# A nanobody against a DUF1493 family protein

The starting design is a 117-residue nanobody that sits against a mostly helical surface of its target, a DUF1493 family protein. All structures and binding outcomes here are computed predictions, and none comes from an assay.

Target sequence: MDELFTRLGQQWDETGFFGLLRDQNLRFDLGEQALEILKEIDFSELDQIPKQYISLLWFIPISMEWQGQRLADRTEKSILHQYIKLQSEILNELERILDVP

Starting design: QVQLQESGGGLVEAGGSLRLSCLGSGLTSSLNLMGWFRQAPGKEREFVASIIWIDGFTNYADSVKGRFTISRDNAKNTVYLQMSSLKPEDTAVYYCAGMLSLRSFVWGQGTQVTVSS

Numbering runs sequentially along each chain, without an antibody scheme. The binder's CDR1 rests on target W58, CDR2 on target F59, and the framework on target F59, I62 and W66. CDR3 reaches from target W58 and P61 across to L91 and E95. Each round mutates the baseline, the best design so far.

## The loops around target W58 and E95

Round 1. Binder M99, in CDR3, lies against target W58 and P61. Is there any predicted binding benefit from M99Y?

Result: None; it is a predicted liability. No reliable pose emerges. A rigid ring may fit this spot less well than flexible methionine.

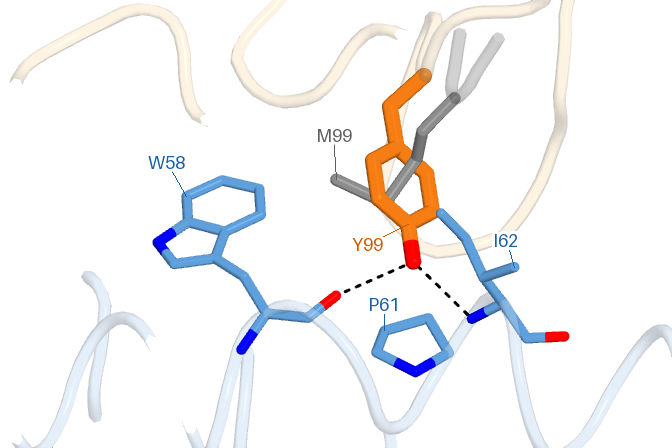
M99Y beside target W58, P61 and I62, with the old side chain gray, the new one orange and target residues blue. Dashes in these pictures mark polar contacts in a single prediction; the discussion ignores those that don't recur across predictions.

Round 2. Binder I52, in CDR2, only grazes target I54. In which direction does I52K push predicted binding?

Result: Downward. The binder's placement becomes uncertain, perhaps because a charge is unwelcome beside this nonpolar patch.

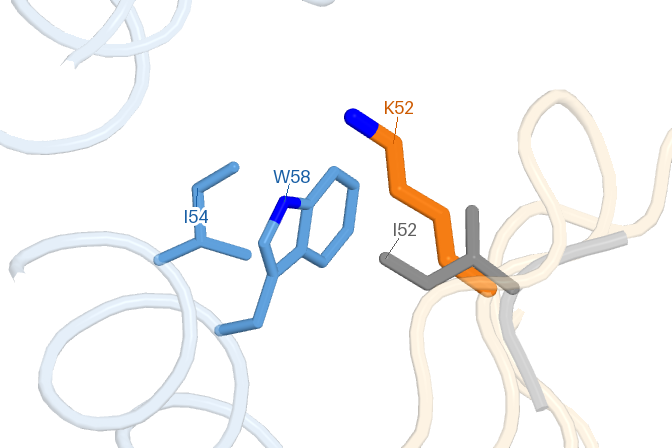
I52K near target I54 and W58.

Round 3. Binder L33 touches target W58. Binder R103 hydrogen-bonds to target S88 and N92, leans on L91 and forms a salt bridge with E95. Should L33F with R103L be considered a downgrade?

Result: Yes, a large predicted downgrade, with no dependable pose. Leucine cannot make arginine's polar bonds, a plausible cause, though this round cannot separate the mutations.

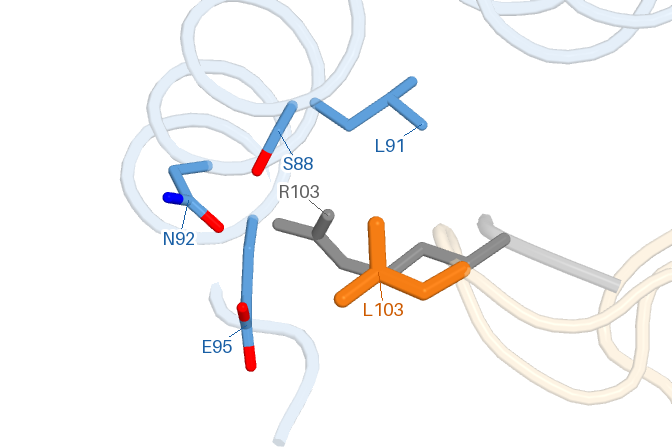
R103L with target S88, L91, N92 and E95.

Round 4. Binder S50 meets target F59, while binder R103 bonds to target S88, N92 and E95. Is S50T with R103D an upgrade for binding?

Result: No, it is a steep predicted downgrade, and the pose is unresolved. Aspartate may repel target E95, although S50T could also contribute.

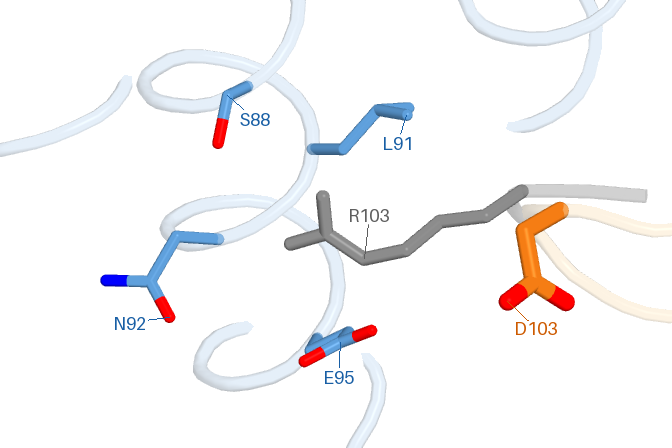
R103D with target S88, L91, N92 and E95.

Round 5. Binder N59 touches target F59, and binder F105 covers target P61, I62 and E65. Does N59S with F105R bring any binding benefit?

Result: None; the pair is a major predicted liability. No convincing pose forms. Putting a charge over target P61 and I62 may be costly despite nearby E65, but neither mutation is tested alone.

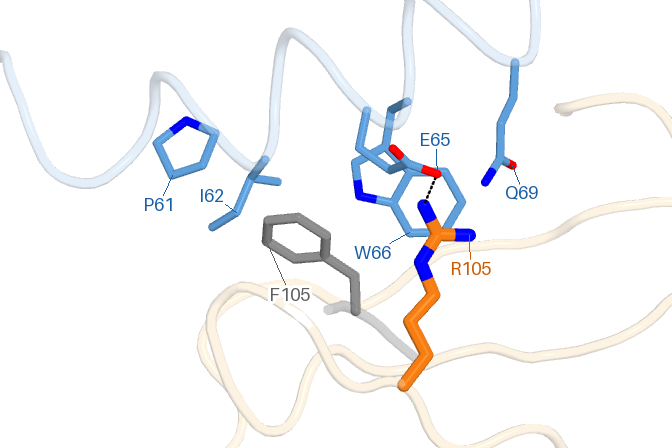
F105R among target P61, I62, E65, W66 and Q69.

Round 6. Binder L33, in CDR1, rests on target W58. Which way does L33G move predicted binding?

Result: Downward. With no trustworthy pose, contacts cannot explain the drop. Glycine may make the loop too flexible.

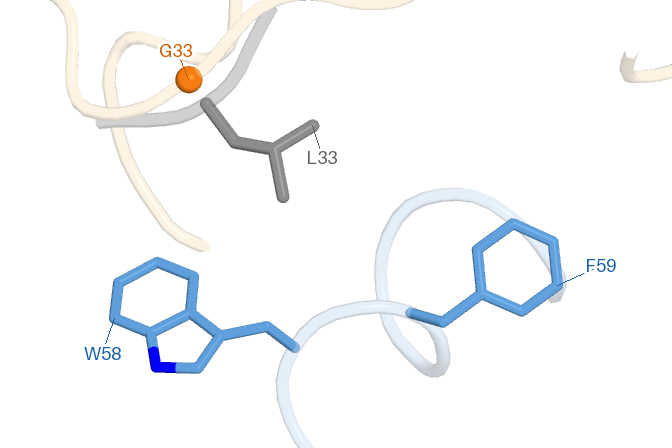
L33G near target W58 and F59.

## The nonpolar face around target I62

Round 7. Binder A97, at the base of CDR3, scarcely reaches target I62. Should A97L count as a downgrade?

Result: No, a large predicted upgrade, and A97L joins the baseline. Leucine settles against target I62, and binder D55 gains contact with target I54. The longer nonpolar side chain probably fills space that alanine leaves empty.

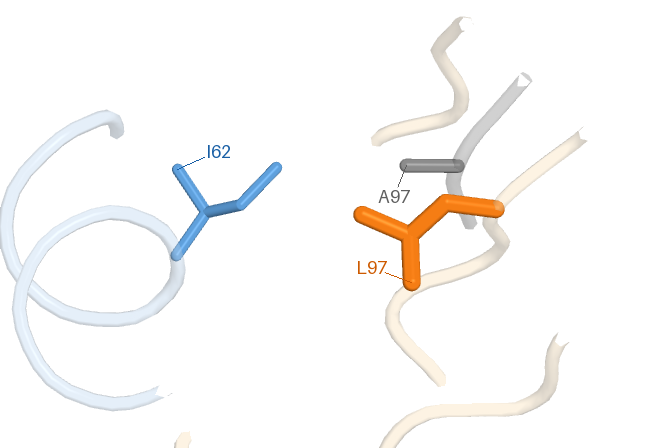
A97L beside target I62.

Round 8. Binder M99 touches target W58 and P61, and binder R103 engages target L91, N92 and E95. Is M99Y with R103N an upgrade?

Result: No, it is a large predicted downgrade. In a shifted pose, binder Y99 touches target P61 and hydrogen-bonds to E95, while binder N103 bonds only to target S88. Binder F47 gains target I62, but binder L97 loses it, and binder L102 leaves target W58 and P61. The new contacts apparently cannot repay the lost salt bridge and packing.

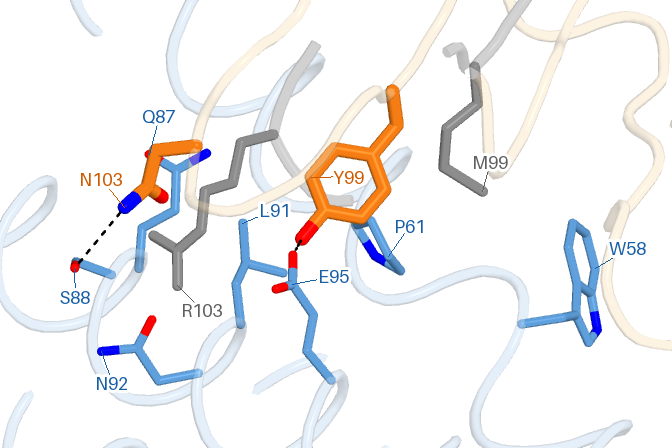
R103N and M99Y with target W58, P61, S88, L91, N92 and E95.

Round 9. Binder F57 lies on target S55, and binder F105 on target P61, I62 and E65. Is any binding benefit expected from F57L with F105M?

Result: None; the pair is a predicted liability. Binder M105 keeps the same partners, and binder M99 gains target I62. Binder L57 moves to target I54, which binder D55 releases. These contacts do not clearly explain the loss.

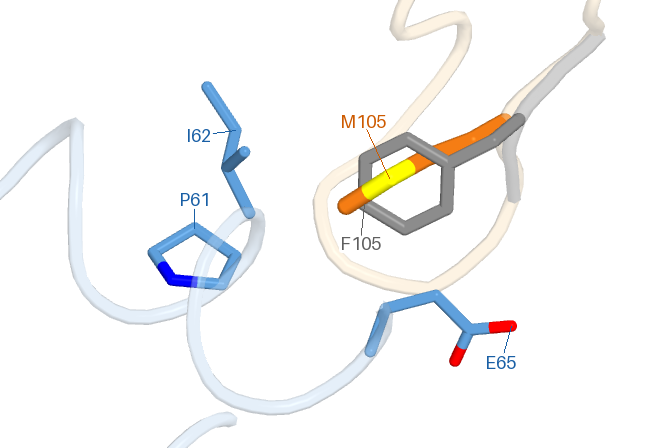
F105M against target P61, I62 and E65.

Round 10. Binder N32, in CDR1, sits against target W58. Where does N32L take predicted binding?

Result: Upward, and N32L is carried forward. Leucine still touches target W58 and probably suits its broad ring better than a polar amide does. Binder R45, F57 and M99 gain target W66, I54 and I62 respectively, while binder F47 loses target W66 and binder D55 loses target I54.

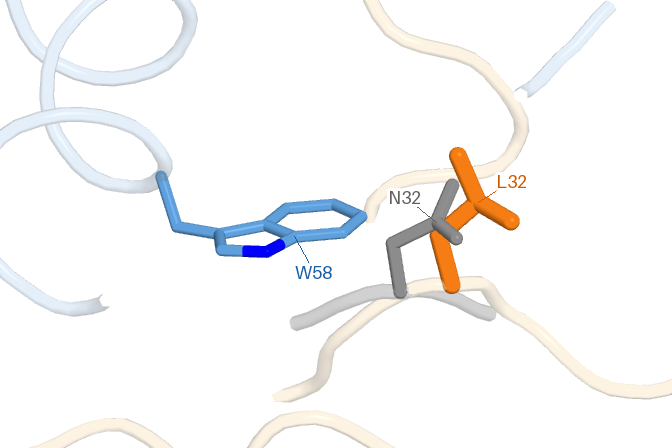
N32L beside target W58.

## The flanks near target I54 and L98

Round 11. Binder L102, in CDR3, nestles among target W58, P61, L94, E95, L98 and V100. Should L102A be considered a downgrade?

Result: Yes, a large predicted downgrade. Of those partners, alanine keeps only P61, probably leaving a mostly hydrophobic pocket unfilled.

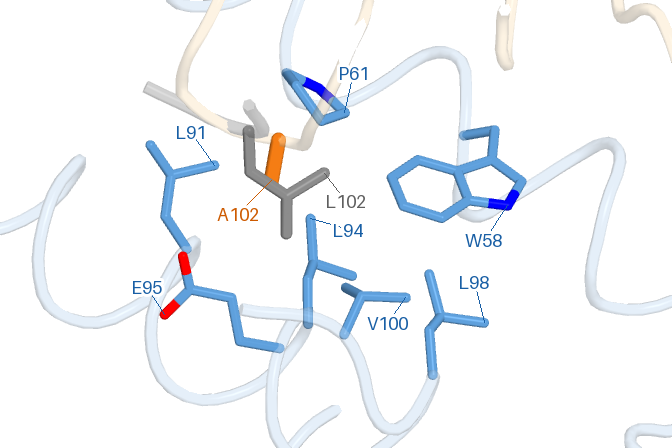
L102A with target W58, P61, L94, E95, L98 and V100.

Round 12. Binder I52 now rests on target W58, and binder F57 on target I54. Is I52S with F57M an upgrade?

Result: No, predicted binding falls sharply. Binder S52 only brushes target W58, although binder I54 gains that ring and binder M57 reaches target K51 and I54. Lost nonpolar bulk at position 52 is a plausible cause, but it is not isolated.

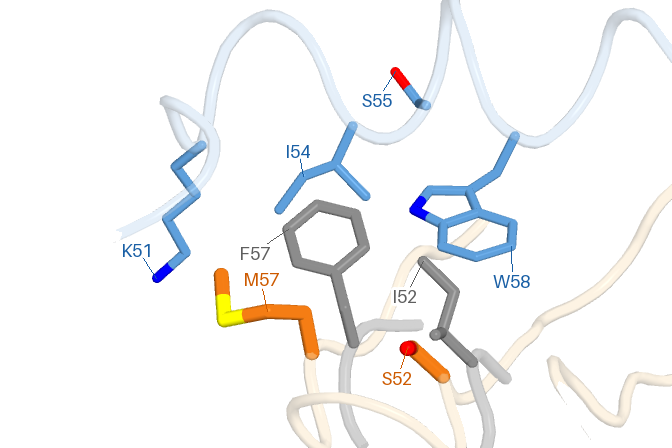
F57M and I52S near target K51, I54, S55 and W58.

Round 13. Binder R103 lies along target L91 and bonds to S88, N92 and E95. Does R103L alone offer any binding benefit?

Result: None; it is a severe predicted liability, with no credible pose. Leucine might still suit target L91, so the loss suggests that arginine's reach, charge and hydrogen bonds matter.

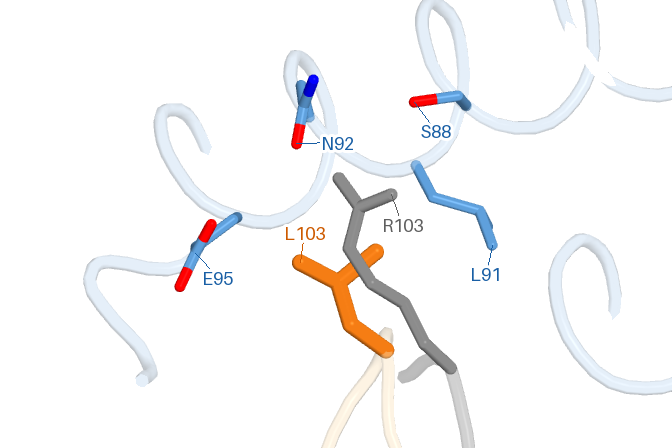
R103L beside target S88, L91, N92 and E95.

Round 14. Binder L33 touches target W58 and I62, and binder F57 touches target I54. In which direction does L33A with F57I push predicted binding?

Result: Upward, and both enter the baseline. Binder A33 has no lasting target contact, while binder I57 stays on target I54. Binder F47 replaces R45 in packing against target W66, binder W107 gains target Q69, and binder L97 loses target I62. Smaller side chains may let the surfaces settle together, with alanine restraining the loop more than glycine does. Neither mutation can be credited alone.

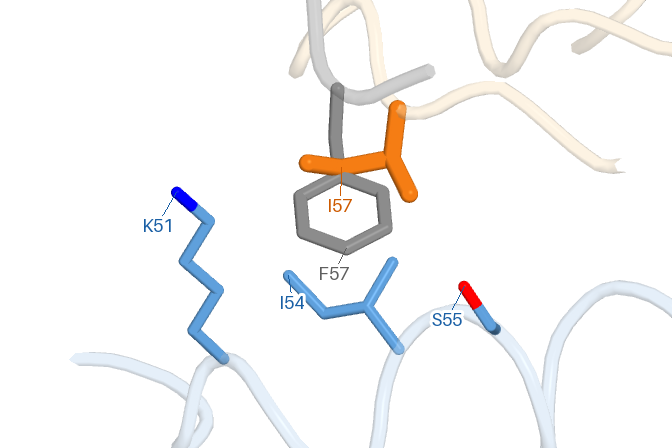
F57I near target K51, I54 and S55.

Round 15. The binder's own I54, in CDR2, makes no persistent target contact. Should I54S count as a downgrade?

Result: No, it is essentially a lateral move in predicted binding, and the baseline stays. Serine also finds no steady partner, which probably explains the indifference.

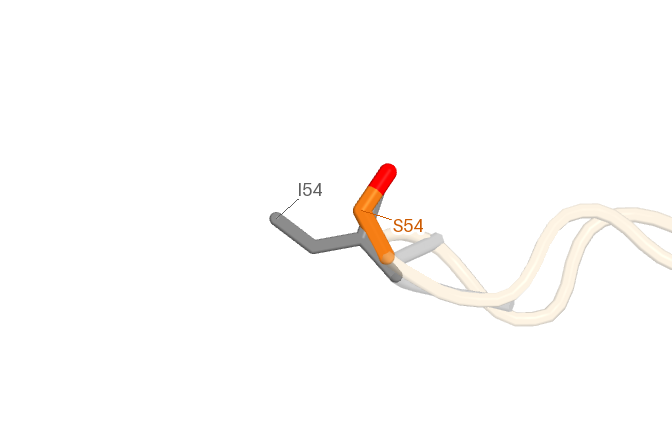
I54S on the binder, with no target residue close enough to draw.

Round 16. Binder L102 occupies the pocket lined by target W58, P61, L94, E95, L98 and V100. Is L102Y an upgrade?

Result: No, it is a large predicted downgrade. Tyrosine loses target P61, L94 and V100, and binder M99 loses target I62. New hydrogen bonds from binder E44 and W107 to target Q24 and Q69 do not compensate. Together with L102A, this suggests a pocket sized for leucine.

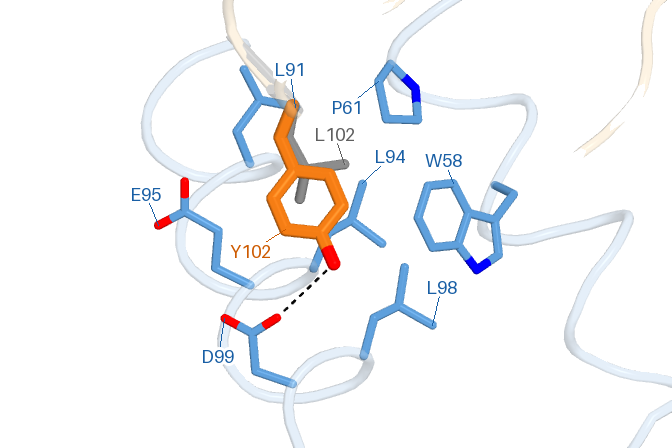
L102Y with target W58, P61, L91, L94, E95 and L98.

## The whole interface

The best design carries N32L, L33A, F57I and A97L. It is predicted to bind far better than the start, and its interface is modelled with confidence.

Final design: QVQLQESGGGLVEAGGSLRLSCLGSGLTSSLLAMGWFRQAPGKEREFVASIIWIDGITNYADSVKGRFTISRDNAKNTVYLQMSSLKPEDTAVYYCLGMLSLRSFVWGQGTQVTVSS

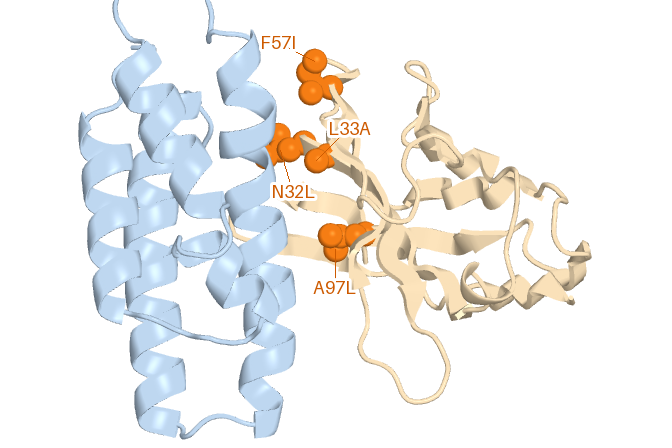
The final complex, with the target pale blue, the binder pale orange and side chains that differ from the start as orange spheres.

The predictions favor two CDR3 anchors: leucine at 102 in the pocket by target L94 and L98, and arginine at 103 bonding to target S88, N92 and E95. They also favor nonpolar cover for the target's central face, with binder L32, I52 and M99 on target W58, and binder M99 and F105 on target P61 and I62. In the final model, framework F37 and F47 extend that cover to target W66, and binder E44 forms salt bridges with target R70 and R74.

Leucine is favored over alanine at binder position 97, although its contact with target I62 does not persist. Binder A33 and I57 are supported only as a pair, and binder position 54 tolerates serine. On the binder, the predictions argue against alanine or tyrosine at 102, giving up arginine at 103, tyrosine at 99, lysine at 52 and glycine at 33. Replacing binder F105 also looks risky, though that evidence comes only from paired mutations.